The target is a GGDEF domain-containing protein from Pseudomonas sp. KB-10, and the sequence used here may be one domain of it. GGDEF domains typically make the bacterial messenger cyclic di-GMP. The binder is a nanobody of 114 residues, and both chains are numbered sequentially as shown.

Target sequence: MPPIRAPLSIAMLDLDHFKQINDSHGHLVGDAVLRHCADHLQQRLRRNDSIGRYGGEEFLLILPGTDASGALELVDQLRQSLTQHPAQIDDKHIALSFSAGVYGSTSSVAEDITAMLLKADTALYRAKHAGRNTQVLATAD

Starting nanobody: QVQLQESGGGLVQAGGSLRLSCAASGSSIGDYLAGWYRQAPGKQREFVAISFGKSIIYAGSVKGRFTISRDNAKNTVYLQMNSLEPEDTAVYYCNVHMSGRQYWGQGTQVTVSA

Folding the sequences together gives this model.
Amino acid sequence: MPPIRAPLSIAMLDLDHFKQINDSHGHLVGDAVLRHCADHLQQRLRRNDSIGRYGGEEFLLILPGTDASGALELVDQLRQSLTQHPAQIDDKHIALSFSAGVYGSTSSVAEDITAMLLKADTALYRAKHAGRNTQVLATAD
Amino acid sequence: QVQLQESGGGLVQAGGSLRLSCAASGSSIGDYLAGWYRQAPGKQREFVAISFGKSIIYAGSVKGRFTISRDNAKNTVYLQMNSLEPEDTAVYYCNVHMSGRQYWGQGTQVTVSA
Repeated sequence: MPPIRAPLSIAMLDLDHFKQINDSHGHLVGDAVLRHCADHLQQRLRRNDSIGRYGGEEFLLILPGTDASGALELVDQLRQSLTQHPAQIDDKHIALSFSAGVYGSTSSVAEDITAMLLKADTALYRAKHAGRNTQVLATAD
Repeated sequence: QVQLQESGGGLVQAGGSLRLSCAASGSSIGDYLAGWYRQAPGKQREFVAISFGKSIIYAGSVKGRFTISRDNAKNTVYLQMNSLEPEDTAVYYCNVHMSGRQYWGQGTQVTVSA
């Protein structure tokens, strides 16, 4: 039987207003905020899903077996969950949100991950310019 | 700034093994996305393997034969290549994504003879 084509989706996440968090609270609090976000999101991912740091305030999700609409729904649930769980660092409560670009592929085999990353990054840019605290699905082209 | 230097390439017979190393300098690459790509003559550069956080993804053509790993103490990423085939002949490049930028090494040649 030939290999089954499984969908693969990714999402590029960027914490909204992270520079302002650093400016207001300092680098040590900013680092703790990043750890809070990573832990919060990882606890809510499925067994085969993965999250990792992509940049200073950016995270990458890899969602095997998940198509574009499923990835959007998951990212929306994660986004709403983060807004409901401020980071608690010492006596500070820091409200958080992220913007996200989502790309869904119809096949995971031989997919060019670099091209997927570029498309997700472009969609992330659009999410930020749509007012932040939202997700945008990348176009297939 | 990060600088990447690949090593460990060479000539090997089909069925053999090689271990590629990518030494990073300038900054710690930590758990940032790192990977291996390859380019055969006349072909586009293609994905081989990536590692970030606890996740590892392989291209279908190398899954089960190649293993990506890291040693954070040495700031180095590895690609263990087993059961090599002539089709694996290419220049292999290390890539790291950090702070919104991609960093590439200059590549190391792997040649697999029949």

The site on the target combines strands, loops and one helix. Ile51, Leu60 and Ile62 form a greasy strand surface, with the polar Ser50 and Gly52 beside it. The loop Arg47-Asn48-Asp49 lies at one edge, Tyr54 and Gly55 form another loop, and Ile113, Thr114, Leu117 and Asp121 lie on or next to a helix.

In the starting nanobody, Phe52 in CDR2 covers the strand surface, and Ser55 hydrogen-bonds to target Ser50. Tyr32 and Leu33 in CDR1 rest on target Tyr54, as does His97 in CDR3, which also reaches Leu117. Ile50 and the framework residue Tyr37 meet Ile113.

Nothing here was made or tested in a laboratory: structures and effects on binding alike are computed. Each variant is compared with the parent sequence, the best design so far.

## Y32W/L33V/F52I

This variant is predicted to be damaging, so the parent sequence stays. In the parent, the binder's Tyr32 and Leu33 contact target Tyr54, while Phe52 covers Ser50, Ile51, Gly52, Leu60 and Ile62. The model finds no reliable placement for the replacements. Ile52 and Val33 are both smaller than what they replace, which may leave the surface less well filled, but the three mutations cannot be separated.

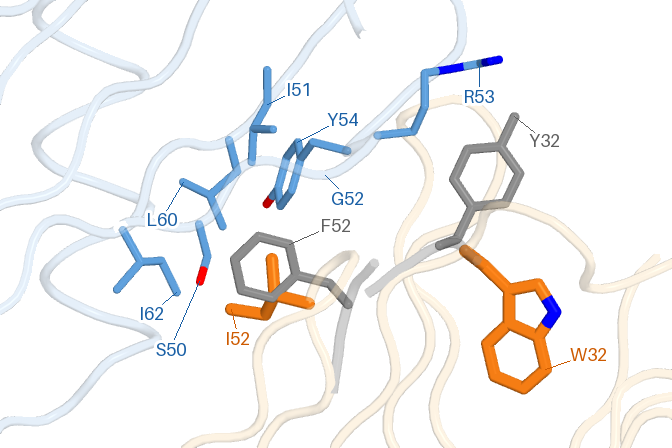
Y32W and F52I near target Tyr54, Leu60 and Ile62, laid onto the parent pose; old side chains are gray, new ones orange and target residues blue. These views use one predicted model apiece and draw its polar contacts as dashes; only those that persist from model to model count as bonds in the text.

## K54H/S55L/H97L

These three mutations together are computed to be unfavorable, and none is kept. The binder's Lys54 has no steady contact to lose, but Ser55 hydrogen-bonds to target Ser50, and His97 both hydrogen-bonds to Tyr54 and rests against Leu117. Leucine cannot make side-chain hydrogen bonds, a likely part of the loss at 55 and 97. The variant's own pose is uncertain.

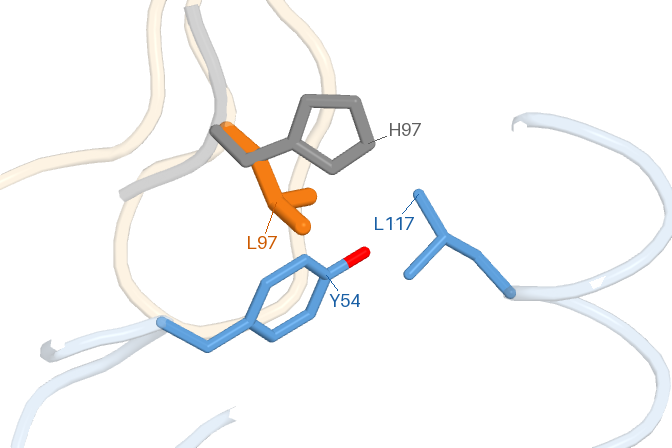
H97L beside target Tyr54 and Leu117, laid onto the parent pose.

## L33Y/F52M

The pair is predicted to be damaging, and the parent sequence is unchanged. Leu33 touches target Tyr54, and Phe52 spans the strand surface from Ser50 to Ile62. Methionine at 52 is still hydrophobic, so greasiness alone is probably not enough there; the larger, more polar Tyr33 may equally be at fault. The modelled interface is too uncertain to decide.

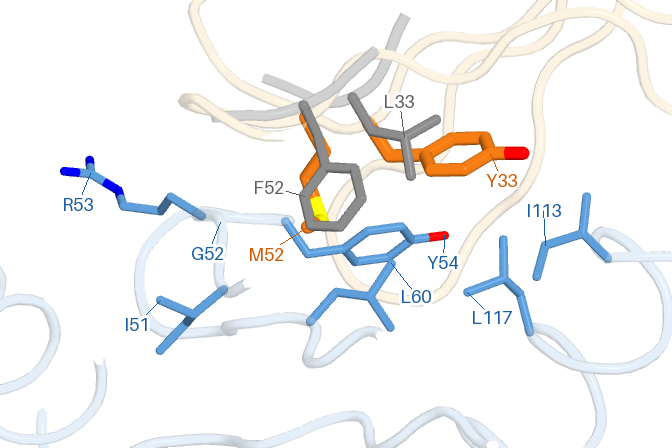
L33Y and F52M near target Tyr54, Leu60 and Ile113.

## A34V/S55T

This variant is computed to be favorable and becomes the new parent sequence. Position 34 has no steady target contact before or after. At 55, threonine keeps the side-chain hydrogen bond to target Ser50, adds one from its backbone, and rests on Ile62. Its extra methyl group plausibly helps with that last contact. The whole pose also shifts: the binder's Ile57 moves from Ile62 to Leu8, and Ser99 pairs backbone to backbone with Tyr54. The share owed to A34V is unknown.

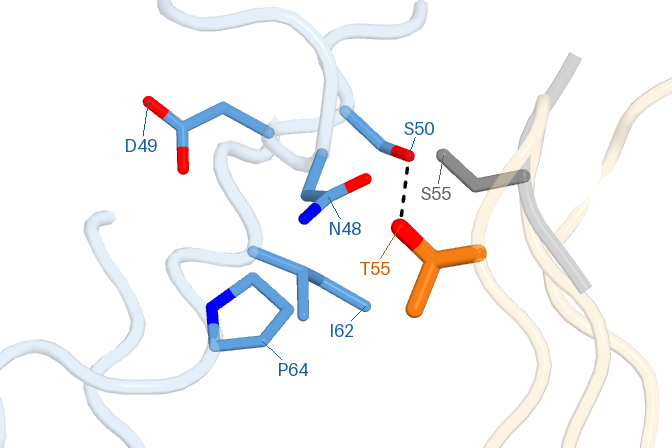
S55T beside target Ser50, Ile62 and Pro64.

## K54L/H97F

Together these mutations are predicted to be damaging, and the parent sequence stands. In the shifted pose, the Lys54 side chain hydrogen-bonds to the backbone of target Arg47, and His97 hydrogen-bonds to Tyr54 while resting on it and Leu117. Both replacements are hydrophobic and can make neither side-chain bond, which may explain the result. No dependable pose emerges to confirm it.

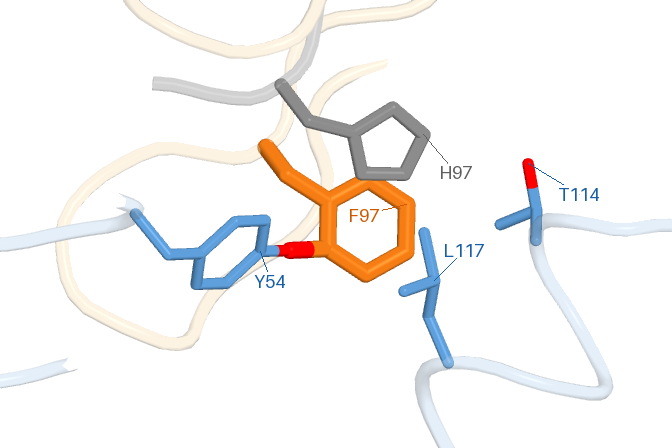
H97F beside target Tyr54, Thr114 and Leu117.

## F52G/G100P

This pair is predicted to be strongly damaging and is dropped. Phe52 covers target Ser50, Ile51, Gly52, Leu60 and Ile62, and its backbone bonds to Ser50; Gly100 only grazes Tyr54. Glycine has no side chain with which to cover the strand surface, the likeliest reason for so large a loss, though proline at 100 could contribute. The model offers no trustworthy interface.

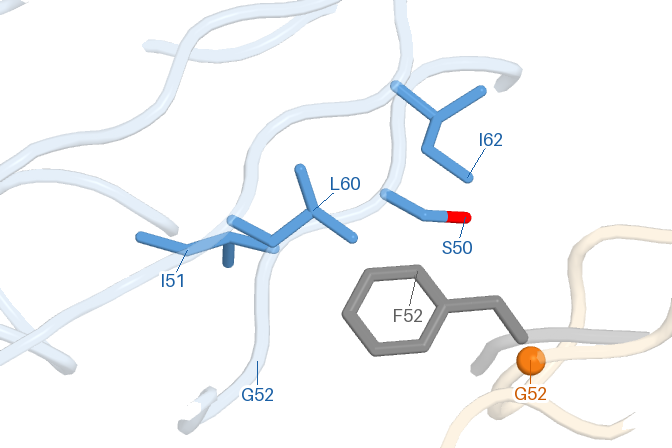
F52G over target Ile51, Leu60 and Ile62, laid onto the parent pose.

## L33V/F52Y

The two mutations are computed to be strongly unfavorable, leaving the parent sequence in place. Leu33 now makes only slight contact with target Leu60, Ile62 and Leu117, whereas Phe52 is central to the strand contact. Tyrosine keeps the aromatic ring but adds a hydroxyl, which may be poorly suited to these greasy neighbors. With the pose unresolved and Val33 also present, that remains tentative.

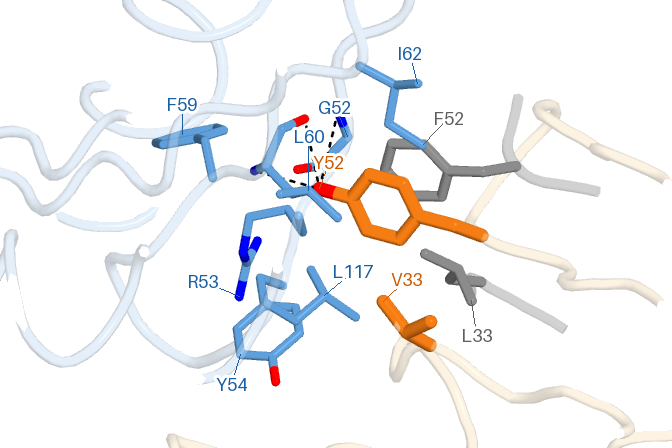
L33V and F52Y near target Leu60, Ile62 and Leu117.

## F52E/K54D/Q102Y

As a set, these mutations are predicted to be strongly damaging, and the parent sequence is retained. Phe52 sits on the strand surface, Lys54 hydrogen-bonds to the backbone of target Arg47, and Gln102 just grazes Thr114. A charged glutamate facing Ile51, Leu60 and Ile62 is probably costly. The model gives no firm pose, and the roles of Asp54 and Tyr102 stay open.

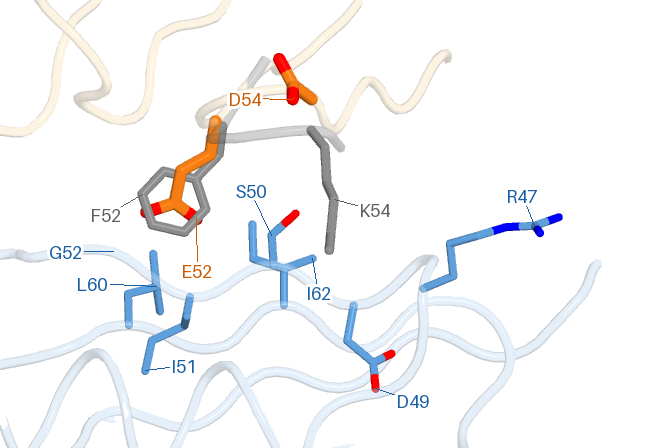
F52E and K54D near target Arg47, Leu60 and Ile62, laid onto the parent pose.

## F52L/K54R/G100R

This triple variant is predicted to be strongly advantageous and becomes the parent sequence. Leu52 keeps the backbone bond to target Ser50 and still covers Ile51, Gly52, Leu60 and Ile62. The Arg54 side chain hydrogen-bonds to the backbones of Arg46, Arg47 and Asp49. Arg100 rests on Tyr54 and Glu58, pairs with Tyr54 through its backbone, and forms salt bridges with Glu58 and Asp121.

The binder's Asp31 and Tyr32 also gain contact with Arg53, while Tyr37 and His97 lose hydrogen bonds to Thr114 and Tyr54. The new charge pairing at 100 is a plausible source of the gain, but no single mutation is isolated.

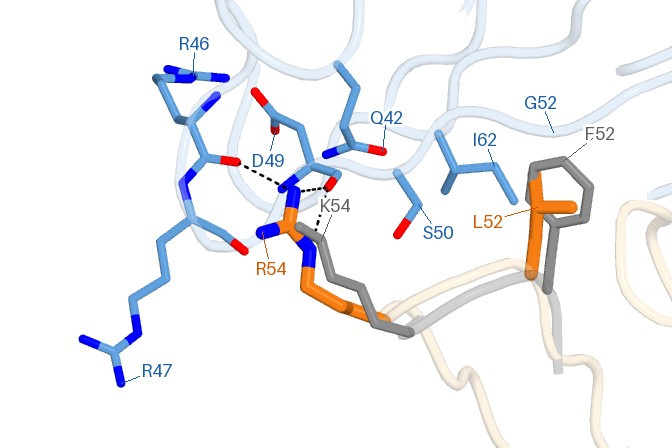
F52L and K54R near target Arg47, Asp49 and Ile62.

## R54K/T55S

Reverting both positions to their starting residues is computed to be unfavorable, so Arg54 and Thr55 remain. Lys54 loses every side-chain contact with target Arg46, Arg47 and Asp49, keeping only its backbone bond to Ser50. Ser55 holds on to Ser50 and Ile62 but gives up a hydrogen bond to the backbone of Asn48. Fewer polar contacts along this loop fit the weaker prediction, without dividing the blame.

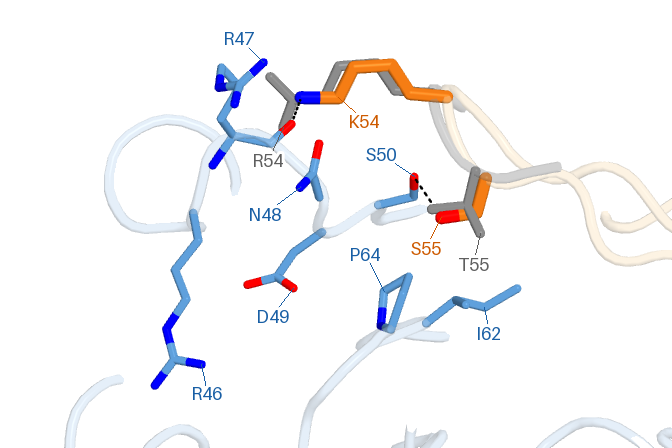
R54K and T55S along target Arg47, Asn48 and Ser50.

## L33Y/I50D

The pair is predicted to be strongly damaging, and the parent sequence does not change. Leu33 rests on target Leu60, and Ile50 on Ile113. Aspartate would put a negative charge against the greasy Ile113, a likely penalty. Tyr33 is an added uncertainty, as the model does not settle on an interface.

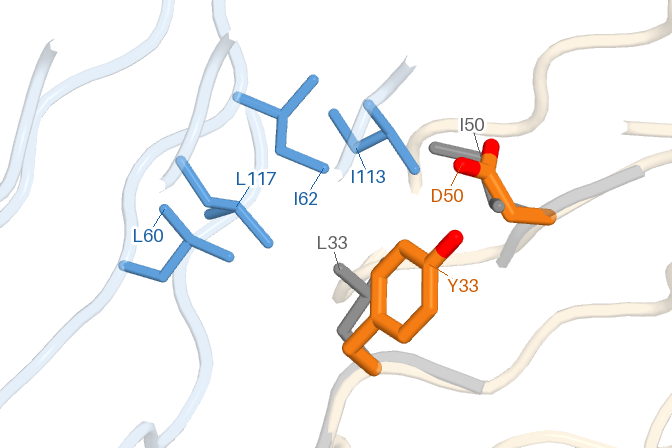
L33Y and I50D near target Leu60 and Ile113, laid onto the parent pose.

## G30K/S99N

This variant is computed to be favorable and is carried forward as the parent sequence. Yet Lys30, like Gly30, has no steady contact with the target, and Asn99 keeps the same backbone pairing with target Tyr54 that Ser99 had. Meanwhile, the Arg54 side chain loses its contacts with Arg47 and Asp49. The listed contacts do not explain the improvement.

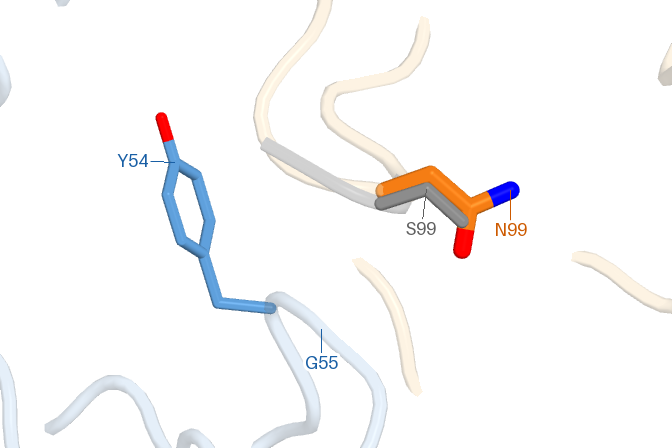
S99N beside target Tyr54 and Gly55.

## L33F/L52V/R100S

These mutations are together predicted to be strongly damaging, and all three are discarded. Leu33 touches target Leu60, Leu52 covers the strand surface, and Arg100 bridges to Glu58 and Asp121. Serine has no charge to keep those salt bridges, which probably matters. Phe33 and Val52 may add to the harm, but the modelled pose is too unsure to apportion it.

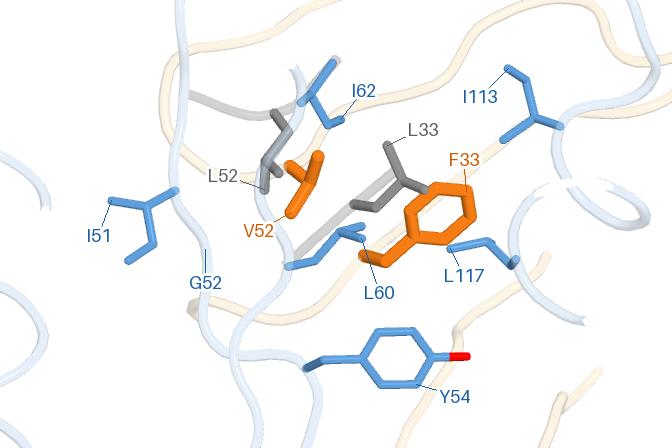
L33F and L52V near target Leu60, Ile62 and Ile113.

## R54K/R100G

The double mutation is predicted to be damaging, and the parent sequence holds. Lys54 in fact gains side-chain contact with target Arg47 and Asn48, and keeps its backbone bond to Ser50. Gly100 retains only the backbone pairing with Tyr54; the contacts with Glu58 and Asp121 vanish. Losing the salt bridges is the likelier cause, though R54K is not cleared.

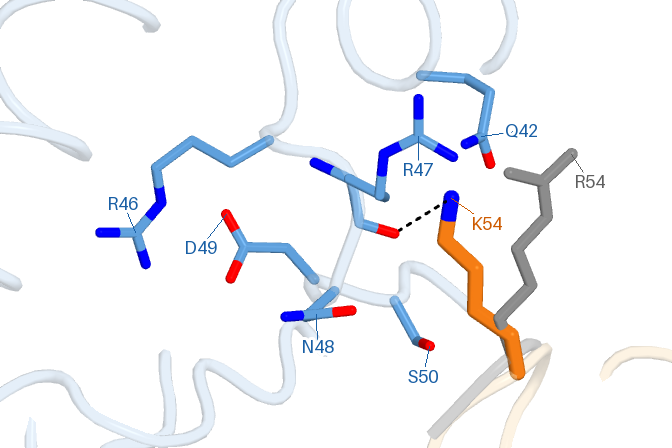
R54K near target Arg47, Asn48 and Ser50.

## R54G/R100G

Here the result is computed to be strongly unfavorable, and the parent sequence remains. Gly54 keeps the backbone bond to target Ser50, the one contact Arg54 had in the parent. Gly100 loses both salt bridges and now only brushes Tyr54. The previous variant shares R100G and differs only at 54, so with Gly100 present, lysine is predicted to be better than glycine there, perhaps because glycine offers no side chain to the Arg47 loop.

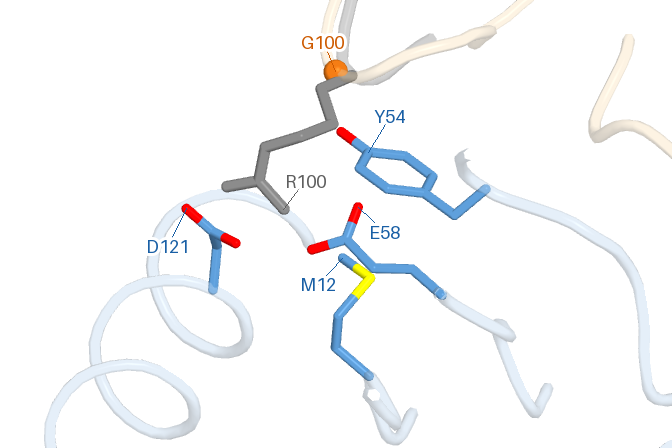
R100G near target Tyr54, Glu58 and Asp121.

## L52V/T55W

This pair is predicted to be strongly damaging and goes no further. Leu52 covers the strand surface, while Thr55 hydrogen-bonds to target Asn48 and Ser50 and rests on Ile62 and Pro64. Tryptophan is much bulkier than threonine and may not fit among those contacts. Val52 could also contribute, and no convincing pose is available to tell.

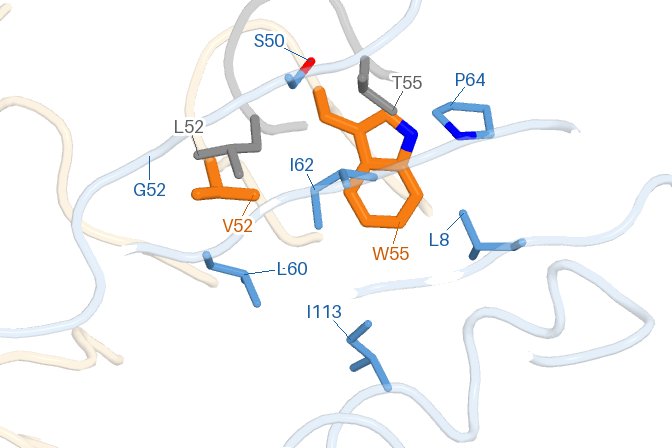
L52V and T55W near target Ser50, Ile62 and Pro64.

## Y32L/L52F

The two mutations are computed to be unfavorable, and neither is adopted. Phe52 reproduces all of Leu52's listed contacts, but Leu32 loses those that Tyr32 makes with target Arg53 and Tyr54. The binder's Asp31 also lets go of Arg53, and Leu33 of Leu60, despite regained bonds from Arg54 to Asp49 and His97 to Tyr54. Loss of the aromatic ring at 32 is a plausible cause, though not an isolated one.

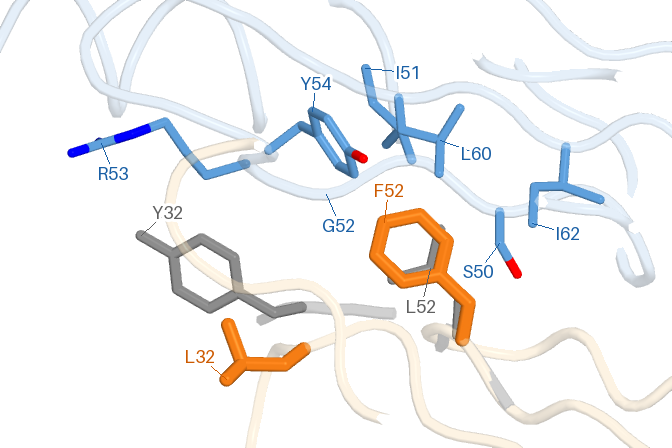
Y32L and L52F near target Arg53, Tyr54 and Leu60.

## The final design

The best design overall is the parent sequence that came out of G30K/S99N. It is predicted to be strongly advantageous over the starting nanobody, with a confidently modelled interface.

Final nanobody: QVQLQESGGGLVQAGGSLRLSCAASGSSIKDYLVGWYRQAPGKQREFVAISLGRTIIYAGSVKGRFTISRDNAKNTVYLQMNSLEPEDTAVYYCNVHMNRRQYWGQGTQVTVSA

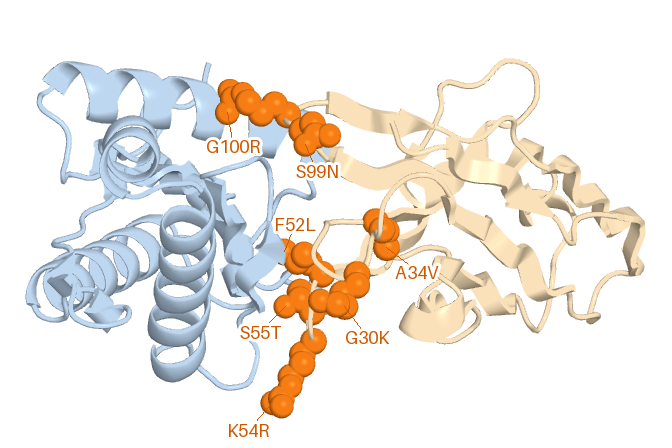
The whole modelled complex, with the target pale blue, the binder pale orange and the side chains changed from the start shown as orange spheres.

## What this target wants from a binder

The predictions favor a mid-sized hydrophobic residue at 52, against target Ile51, Leu60 and Ile62. Leucine is in the best design; phenylalanine served the earlier parents. Variants with Ile, Val, Met, Gly, Tyr or Glu there all fare worse, though always alongside other mutations.

Position 55 favors a small side chain that can hydrogen-bond to Ser50. Threonine is preferred, while leucine and tryptophan appear only in losing variants. At 54, a long, positively charged side chain suits the Arg47-Asp49 loop: arginine is in the best design, and lysine is predicted to beat glycine when Gly100 is present.

At 100, arginine matches the acidic Glu58 and Asp121, and every variant that removes it is predicted to lose. Around this core, the predictions favor keeping Tyr32, Leu33, Ile50 and His97, although their replacements were never tried alone. What to avoid, then, is charge or missing bulk against the greasy strands, great bulk at 55, and loss of positive charge near Glu58 and Asp121. The benefits of Val34, Lys30 and Asn99 remain unexplained by contacts, so they offer weaker guidance.